Shaping a nanobody against ThiS

A lysine stands at the end of the last strand of ThiS, just after a run of greasy side chains and just before the tail of the protein. Around it lies the site explored here, made mostly of strands and loops. The target is the thiamine biosynthesis protein ThiS from Cellulophaga, and the binder is a nanobody, a single antibody domain with three variable loops, CDR1 to CDR3.

The target sequence is MISIVVNEKRMGIEENSNVIHLLNHLKATQDGIAVAINSMVISKDFWKYEILFENDVVLIIKATQGG

The starting nanobody is QVQLVESGGGLVQAGGSLRLSCAASGRTFSDYNMGWFRQAQGKEREFVATILAISLTTYYTNSVKGRFTISRDDATNTVYLQMNSLKPEDTAIYYCAAWDVDDIPTDDDDDDGYYWGQGTQVTVSS

Co-folded model of the target and the binder:
């Protein structure tokens, strides 16, 4: 288990979890959102490759889809 | 009940500066994350900057880092976006948004949990 911060709330998650695992754990939508880790926005194509580490700071925010 | 009102948009030459303001009415937003988003014609709305409620940590999309600064003023219940070194690709409608610190977007699309302003147009000419 590692400890991370998501939207200013500390939580635990399994080691070697990627962004997809985090979103599933939170039951978050994967459509129309932006994800940033440590002040860097991670595009959706890279979520499955982005591994979370101890004390990572994650922001999950709504982004409106056009057309 | 919360309302957000943007101001400070307009026409500016490339290389210039502009300061957007977002005034919150109804209550102080000290418990809310605040941010700026923008939507250029024909494109999806994109994240620009946010300032978090508790830590006051700021986040910026890569294309504006070093040029834009988000800040908040508790005395006037206002969040600002200082935009320097403006480029034509910064042309967009800029929207202020606020959301609760606990608000994680879920698959339920009926209630996004976000408050949005009406937007203010920023046009950067060469």
């Amino acid at each position: 288990m590692i400890s991370i911060v998501v939207n200013e709330k500390r939580m635990g998650i399994e080691e070697n979890s990627n962004v997809i695992h985090l979103l599933n754990h939170l039951k978050a939508t994967q459509d129309g959102i932006a994800v940033a880790i440590n002040s860097m926005v991670i595009s959706k194509d890279f979520w499955k490759y982005e591994i979370l580490f101890e004390n990572d700071v994650v922001l999950i925010i709504k982004a409106t889809q056009g057309g | 009940q919360v309302q957000l009102v943007e101001s400070g948009g307009g026409l500016v030459q490339a290389g210039g500066s502009l300061r957007l303001s977002c005034a919150a009415s109804g209550r102080t937003f000290s418990d809310y994350n605040m941010g700026w988003f923008r939507q250029a014609q024909g494109k999806e709305r994109e994240f620009v900057a946010t300032i978090l409620a508790i830590s006051l940590t700021t986040y910026y999309t890569n294309s504006v880092k070093g040029r834009f600064t988000i800040s908040r003023d508790d005395a006037t219940n206002t969040v600002y976006l200082q935009m320097n070194s403006l480029k034509p690709e910064d042309t967009a409608i800029y929207y202020c948004a606020a959301w609760d610190v606990d608000d994680i977007p879920t698959d339920d699309d009926d209630d996004d949990g976000y408050y949005w302003g009406q937007g203010t147009q920023v046009t950067v000419s060469s």

Every structure and every effect on binding described here comes from computation, with no experiment behind it. Numbering runs sequentially along each chain, without an antibody scheme. All mutations are in the nanobody and are made on the running best, initially the starting design, which the model cannot place on ThiS with confidence.

What does I54Y do in CDR2? With the pose uncertain, I54 has no contacts that can be trusted. The mutation is predicted to be neutral and is set aside. The tyrosine version is just as hard to place.

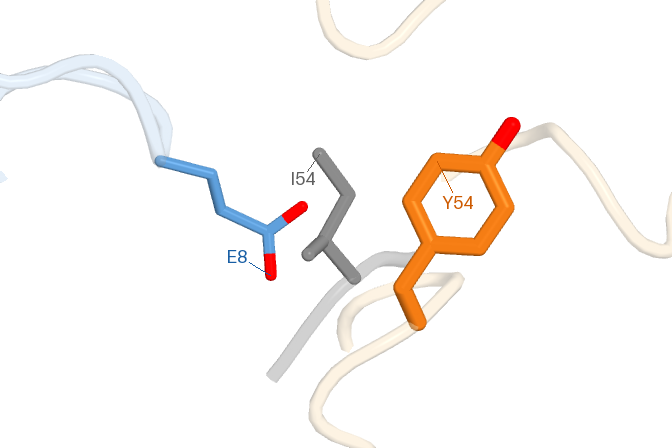
I54Y near target E8, with the old side chain in gray, the new one in orange and target residues in blue. Throughout, dashed lines are the polar contacts of just the one model drawn; a bond that most other predictions lack is treated as absent in the text.

What about Y59V/D102Y, which changes CDR2 and CDR3 together? Neither old residue has a dependable partner. The pair is predicted to strengthen binding greatly and becomes the running best. A definite pose emerges, with V59 against target S39 and L59, and Y102 against target E8. A compact valine may fit where a tyrosine ring cannot, but this design alone does not divide the credit.

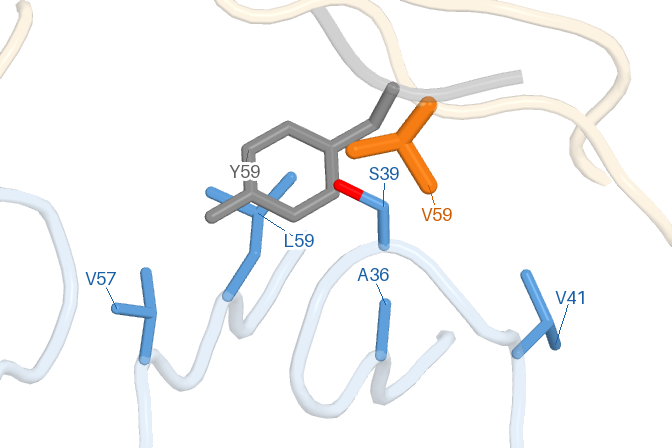
Y59V with target A36, S39, V41, V57 and L59.

How does CDR3 take D107T/Y114W? D107 touches target T29 and hydrogen-bonds to it, while Y114 lies along target K62 and hydrogen-bonds to its backbone. Together the mutations are computed to be unfavorable. Both new side chains keep the same neighbors, but neither keeps the hydrogen bond. Those losses, or the missing negative charge, could explain the result.

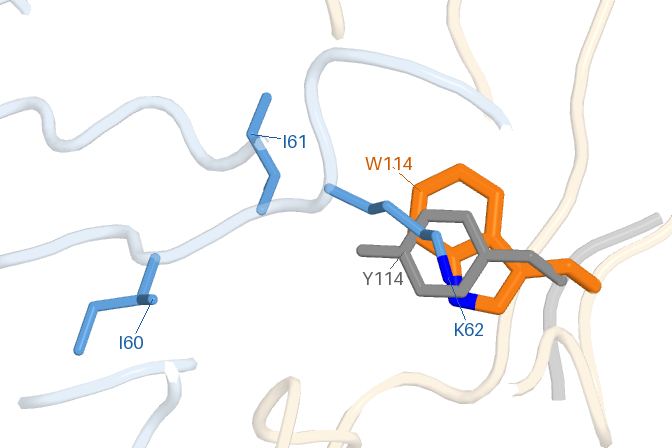
Y114W with target I60, I61 and K62.

What happens with P105Y in the middle of CDR3? P105 nestles among target I33, I60, I61 and K62, and shares a backbone hydrogen bond with target T29. The swap is predicted to destabilize the complex. The tyrosine meets target L26 instead, and the disruption spreads: Y102 leaves target E8, and D103 and D107 lose their hydrogen bonds to target N7 and T29. Proline probably both fills a small hollow and holds the loop in shape.

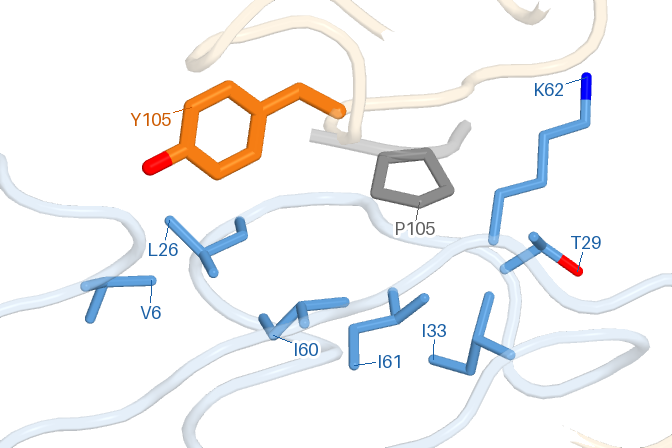
P105Y with target V6, L26, T29, I33, I60, I61 and K62.

How does Y102R fare? The CDR3 tyrosine rests against target E8, an acidic residue. The mutation is predicted to be neutral, and the tyrosine stays. Despite its opposite charge, arginine finds no lasting partner, and P105 slips away from target I61. The ring's contact with the glutamate seems to be worth little.

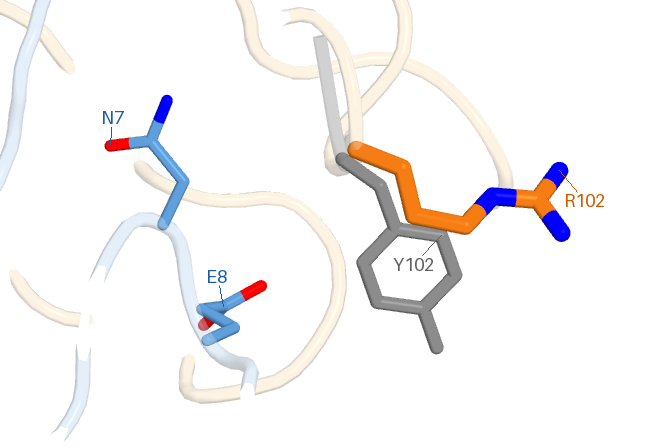
Y102R with target N7 and E8.

What does one more carbon do in V59I? This CDR2 valine sits against target S39 and L59. The change is predicted to weaken binding. Isoleucine keeps both neighbors and reaches target A36, while framework W116 picks up target Q65. The added contacts do not explain the decline, though a space too tight for anything above valine would fit the earlier tyrosine as well.

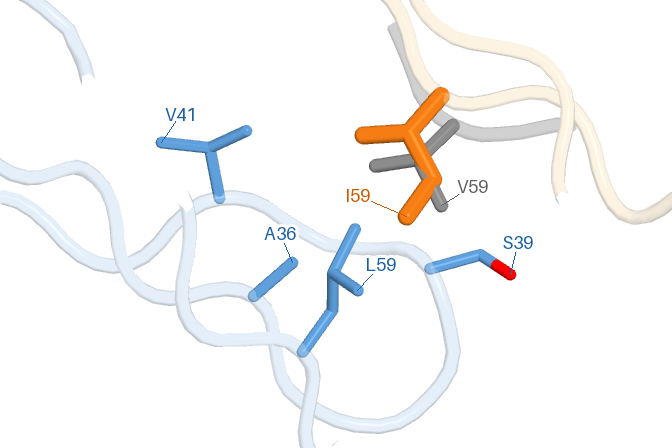
V59I with target A36, S39, V41 and L59.

Does reversing a CDR3 charge with D111R matter? D111 has no persistent contact with ThiS. Predicted binding is essentially unchanged, so the running best stands. Arginine finds no partner either, although W116 again meets target Q65. The position probably faces solvent, where either charge is comfortable.

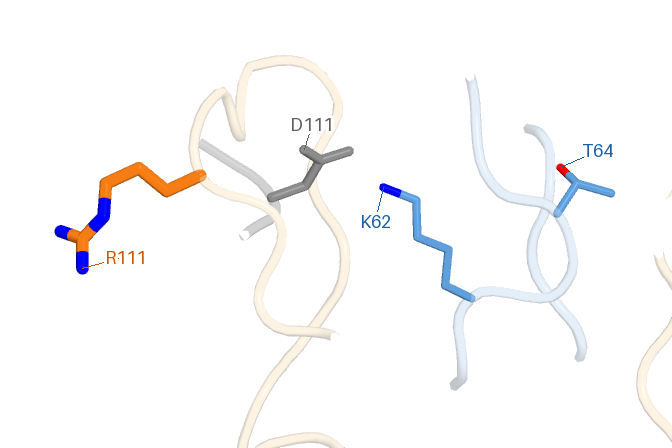
D111R with target K62 and T64.

What comes of D107P/Y114L? These are again the CDR3 residues that hydrogen-bond to target T29 and to the backbone of target K62. The combination is predicted to be deleterious. Proline still touches the threonine and leucine the lysine, but neither side chain can form a hydrogen bond. Staying close appears insufficient at one or both positions.

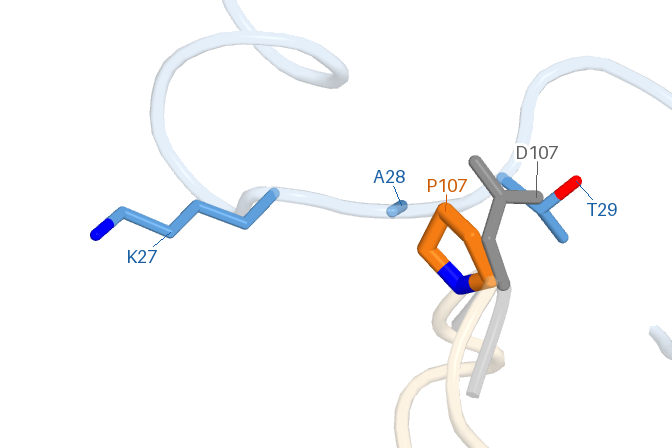
D107P with target K27, A28 and T29.

How does CDR2 respond to L52Y/T57Y? L52 contacts target E8 and L59, whereas T57 only grazes target S39. The two tyrosines are predicted to diminish binding. Y52 retains the leucine's partners and Y57 reaches target V57. Elsewhere, nanobody V59 gains target A36 and P105 loses target I61. The added bulk may shift the nanobody on the site, though neither ring can be singled out.

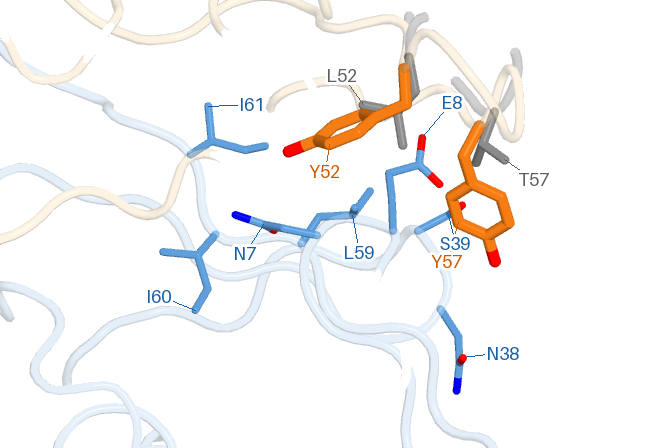
L52Y/T57Y with target N7, E8, N38, S39, L59, I60 and I61.

What follows from trimming CDR3 with I104V? I104 lies against target N7 and A28. The computed effect is negligible, and isoleucine is retained. Valine holds on to the asparagine but no longer reaches the alanine, which suggests that the latter contact is dispensable.

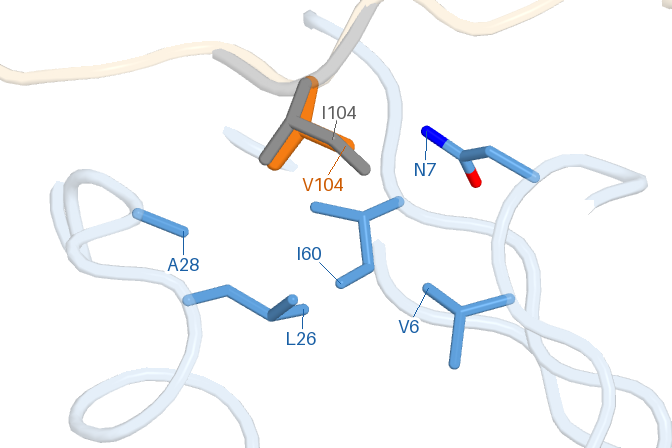
I104V with target V6, N7, L26, A28 and I60.

What if Y102D restores the original aspartate? This removes the ring that leans on target E8. The reversal is predicted to be neutral, so Y102 remains. The aspartate forms a salt bridge with target K9, while P105 loses target I61. This design differs from the start only by Y59V, so the valine appears to account for the large early gain.

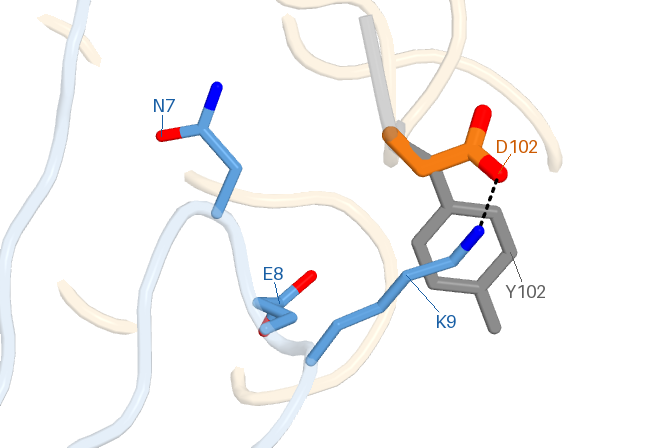
Y102D with target N7, E8 and K9.

What does T50R do at the base of CDR2? T50 makes only glancing contact with target L59. The mutation is predicted to destabilize the complex severely. The model can no longer settle on a pose, so there are no new contacts to read. A long, charged side chain probably has neither room nor a partner beside this hydrophobic strand.

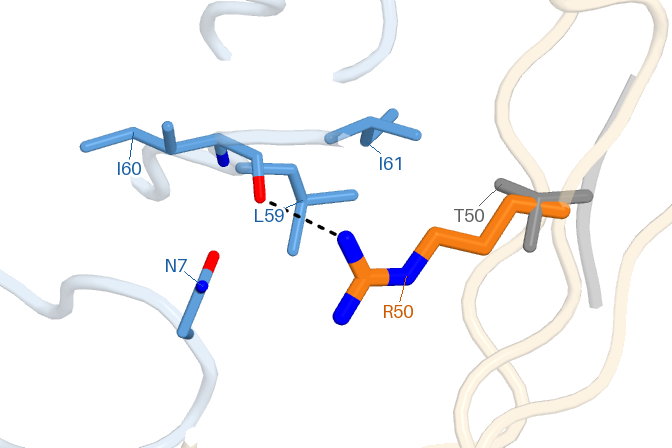
T50R with target N7, L59, I60 and I61.

What happens when V101G removes a CDR3 side chain altogether? V101 presses against target E8. The mutation is computed to be favorable and joins the running best. Glycine just brushes target N7, and in CDR2, L52 loses touch with target E8 while S55 gives up its hydrogen bonds to it. The lost contacts do not explain a gain, but glycine may relieve crowding or let CDR3 bend more easily.

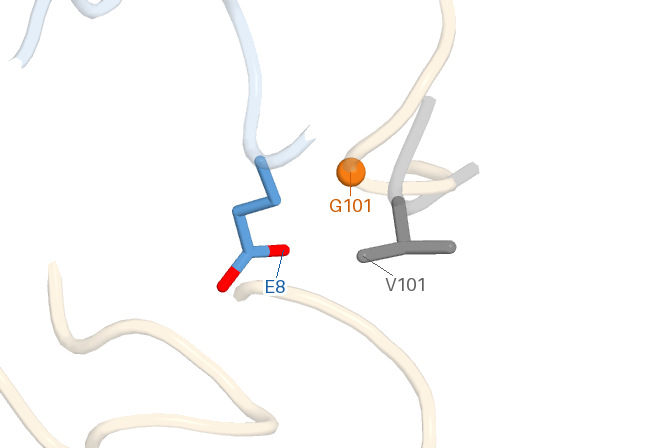
V101G with target E8.

How does the polar swap I54S play out in CDR2? The isoleucine sits against target E8. The change is predicted to have little effect and is not kept. Serine hydrogen-bonds to the glutamate, perhaps an even trade at a spot where water competes for the same groups.

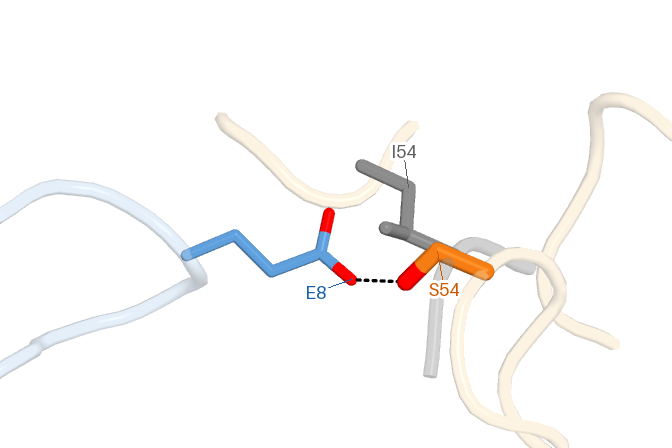
I54S with target E8.

Does the conservative mutation D100E register? D100, in CDR3, has no steady partner on ThiS. Lengthening it is predicted to weaken binding. Glutamate has no partner either, while L52 regains its contact with target E8 and S55 a hydrogen bond to it. The contacts offer no clear cause, but the shorter aspartate may help support the loop from within.

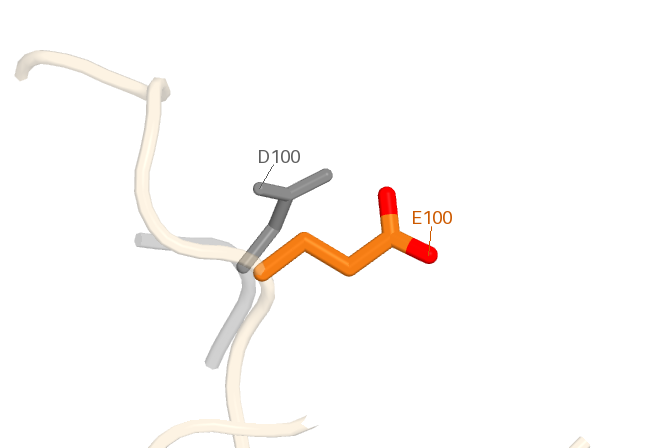
D100E, with no target residue close enough to be drawn.

What about the same extension further along CDR3, D107E? D107 touches target T29 and hydrogen-bonds to it. This time the mutation is predicted to be neutral, and aspartate stays. Glutamate keeps the contact without the hydrogen bond, and D112 loses a salt bridge to target K62. The T29 bond therefore looks expendable, so the earlier paired mutations may have suffered from losing Y114 or the negative charge at 107.

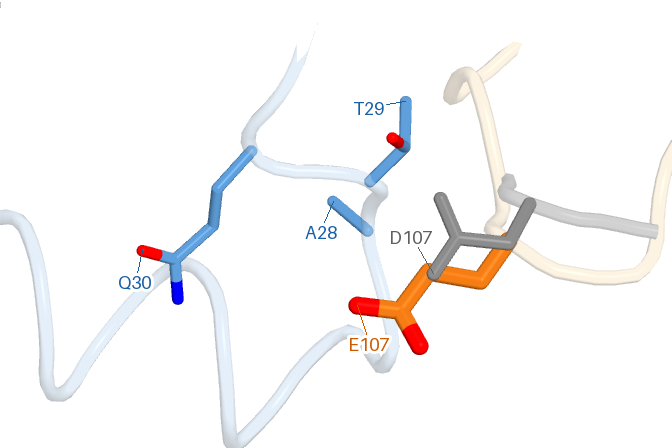
D107E with target A28, T29 and Q30.

What does a positive charge in CDR2 do, through S55R? In the running best, S55 only skims target E8. The mutation is predicted to boost binding and is carried forward. Arginine makes no stable contact with ThiS, so the reason is uncertain. It may be loosely attracted to the glutamate, or may offset some of the nanobody's negative charge.

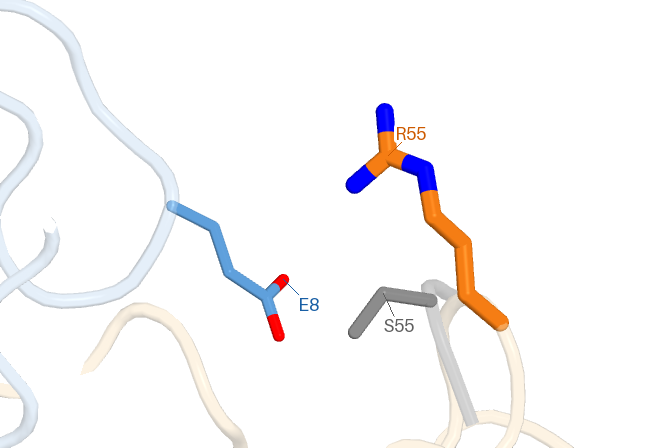
S55R with target E8.

How do two familiar mutations behave together as I54S/D100E? I54 now only brushes target E8, and D100 still has no steady target contact. The pair is computed to be strongly unfavorable. S54 hydrogen-bonds to the glutamate and E100 remains unpartnered. In the framework, K65 gains a hydrogen bond to the backbone of target S39 and R45 loses target A63, hinting that the whole domain shifts. D100E is the likelier culprit given its solo result, but the pairing or the neighboring R55 may deepen the loss.

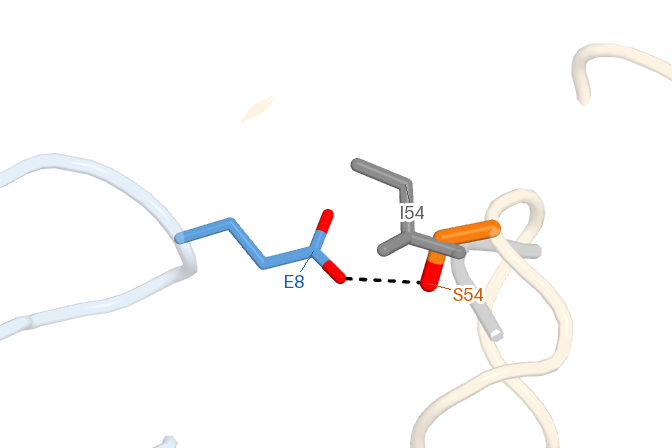
I54S with target E8.

The best design overall carries S55R/Y59V/V101G/D102Y. It is predicted to bind far more strongly than the start, with a moderately confident interface.

Its sequence is QVQLVESGGGLVQAGGSLRLSCAASGRTFSDYNMGWFRQAQGKEREFVATILAIRLTTVYTNSVKGRFTISRDDATNTVYLQMNSLKPEDTAIYYCAAWDGYDIPTDDDDDDGYYWGQGTQVTVSS

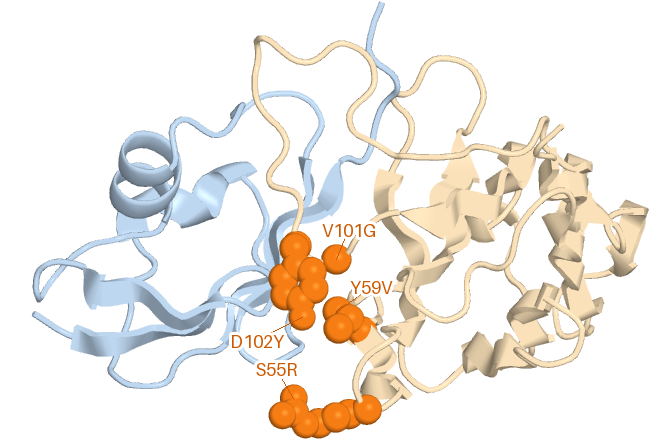
The final complex, with ThiS in pale blue, the nanobody in pale orange and side chains that differ from the start as orange spheres.

So what does ThiS want from a binder? The predictions favor hydrophobic cover for its last strand. Nanobody F37, F47 and W99 gather around target I61 and L52 meets target L59, though the three aromatics were never varied. Beside target S39, nanobody position 59 does best with a compact valine. In CDR3, the models favor proline at 105, tucked among target I33, I60 and K62, with the loop's backbone hydrogen-bonded to target N7 and T29. They also support keeping Y114, which bonds to the backbone of target K62, and an acidic residue at 107, although the evidence against replacing them comes from paired mutations.

Away from that core, the predictions favor aspartate at nanobody position 100, glycine at 101 and arginine at 55, none for a clear reason of direct contact. Positions 54, 102, 104 and 111 tolerate the single substitutions tried. The changes to avoid, by these predictions, are arginine at 50, anything larger than valine at 59, paired tyrosines at 52 and 57, a bulky ring at 105 and glutamate at 100. Extra contacts with target E8 bring no consistent predicted reward.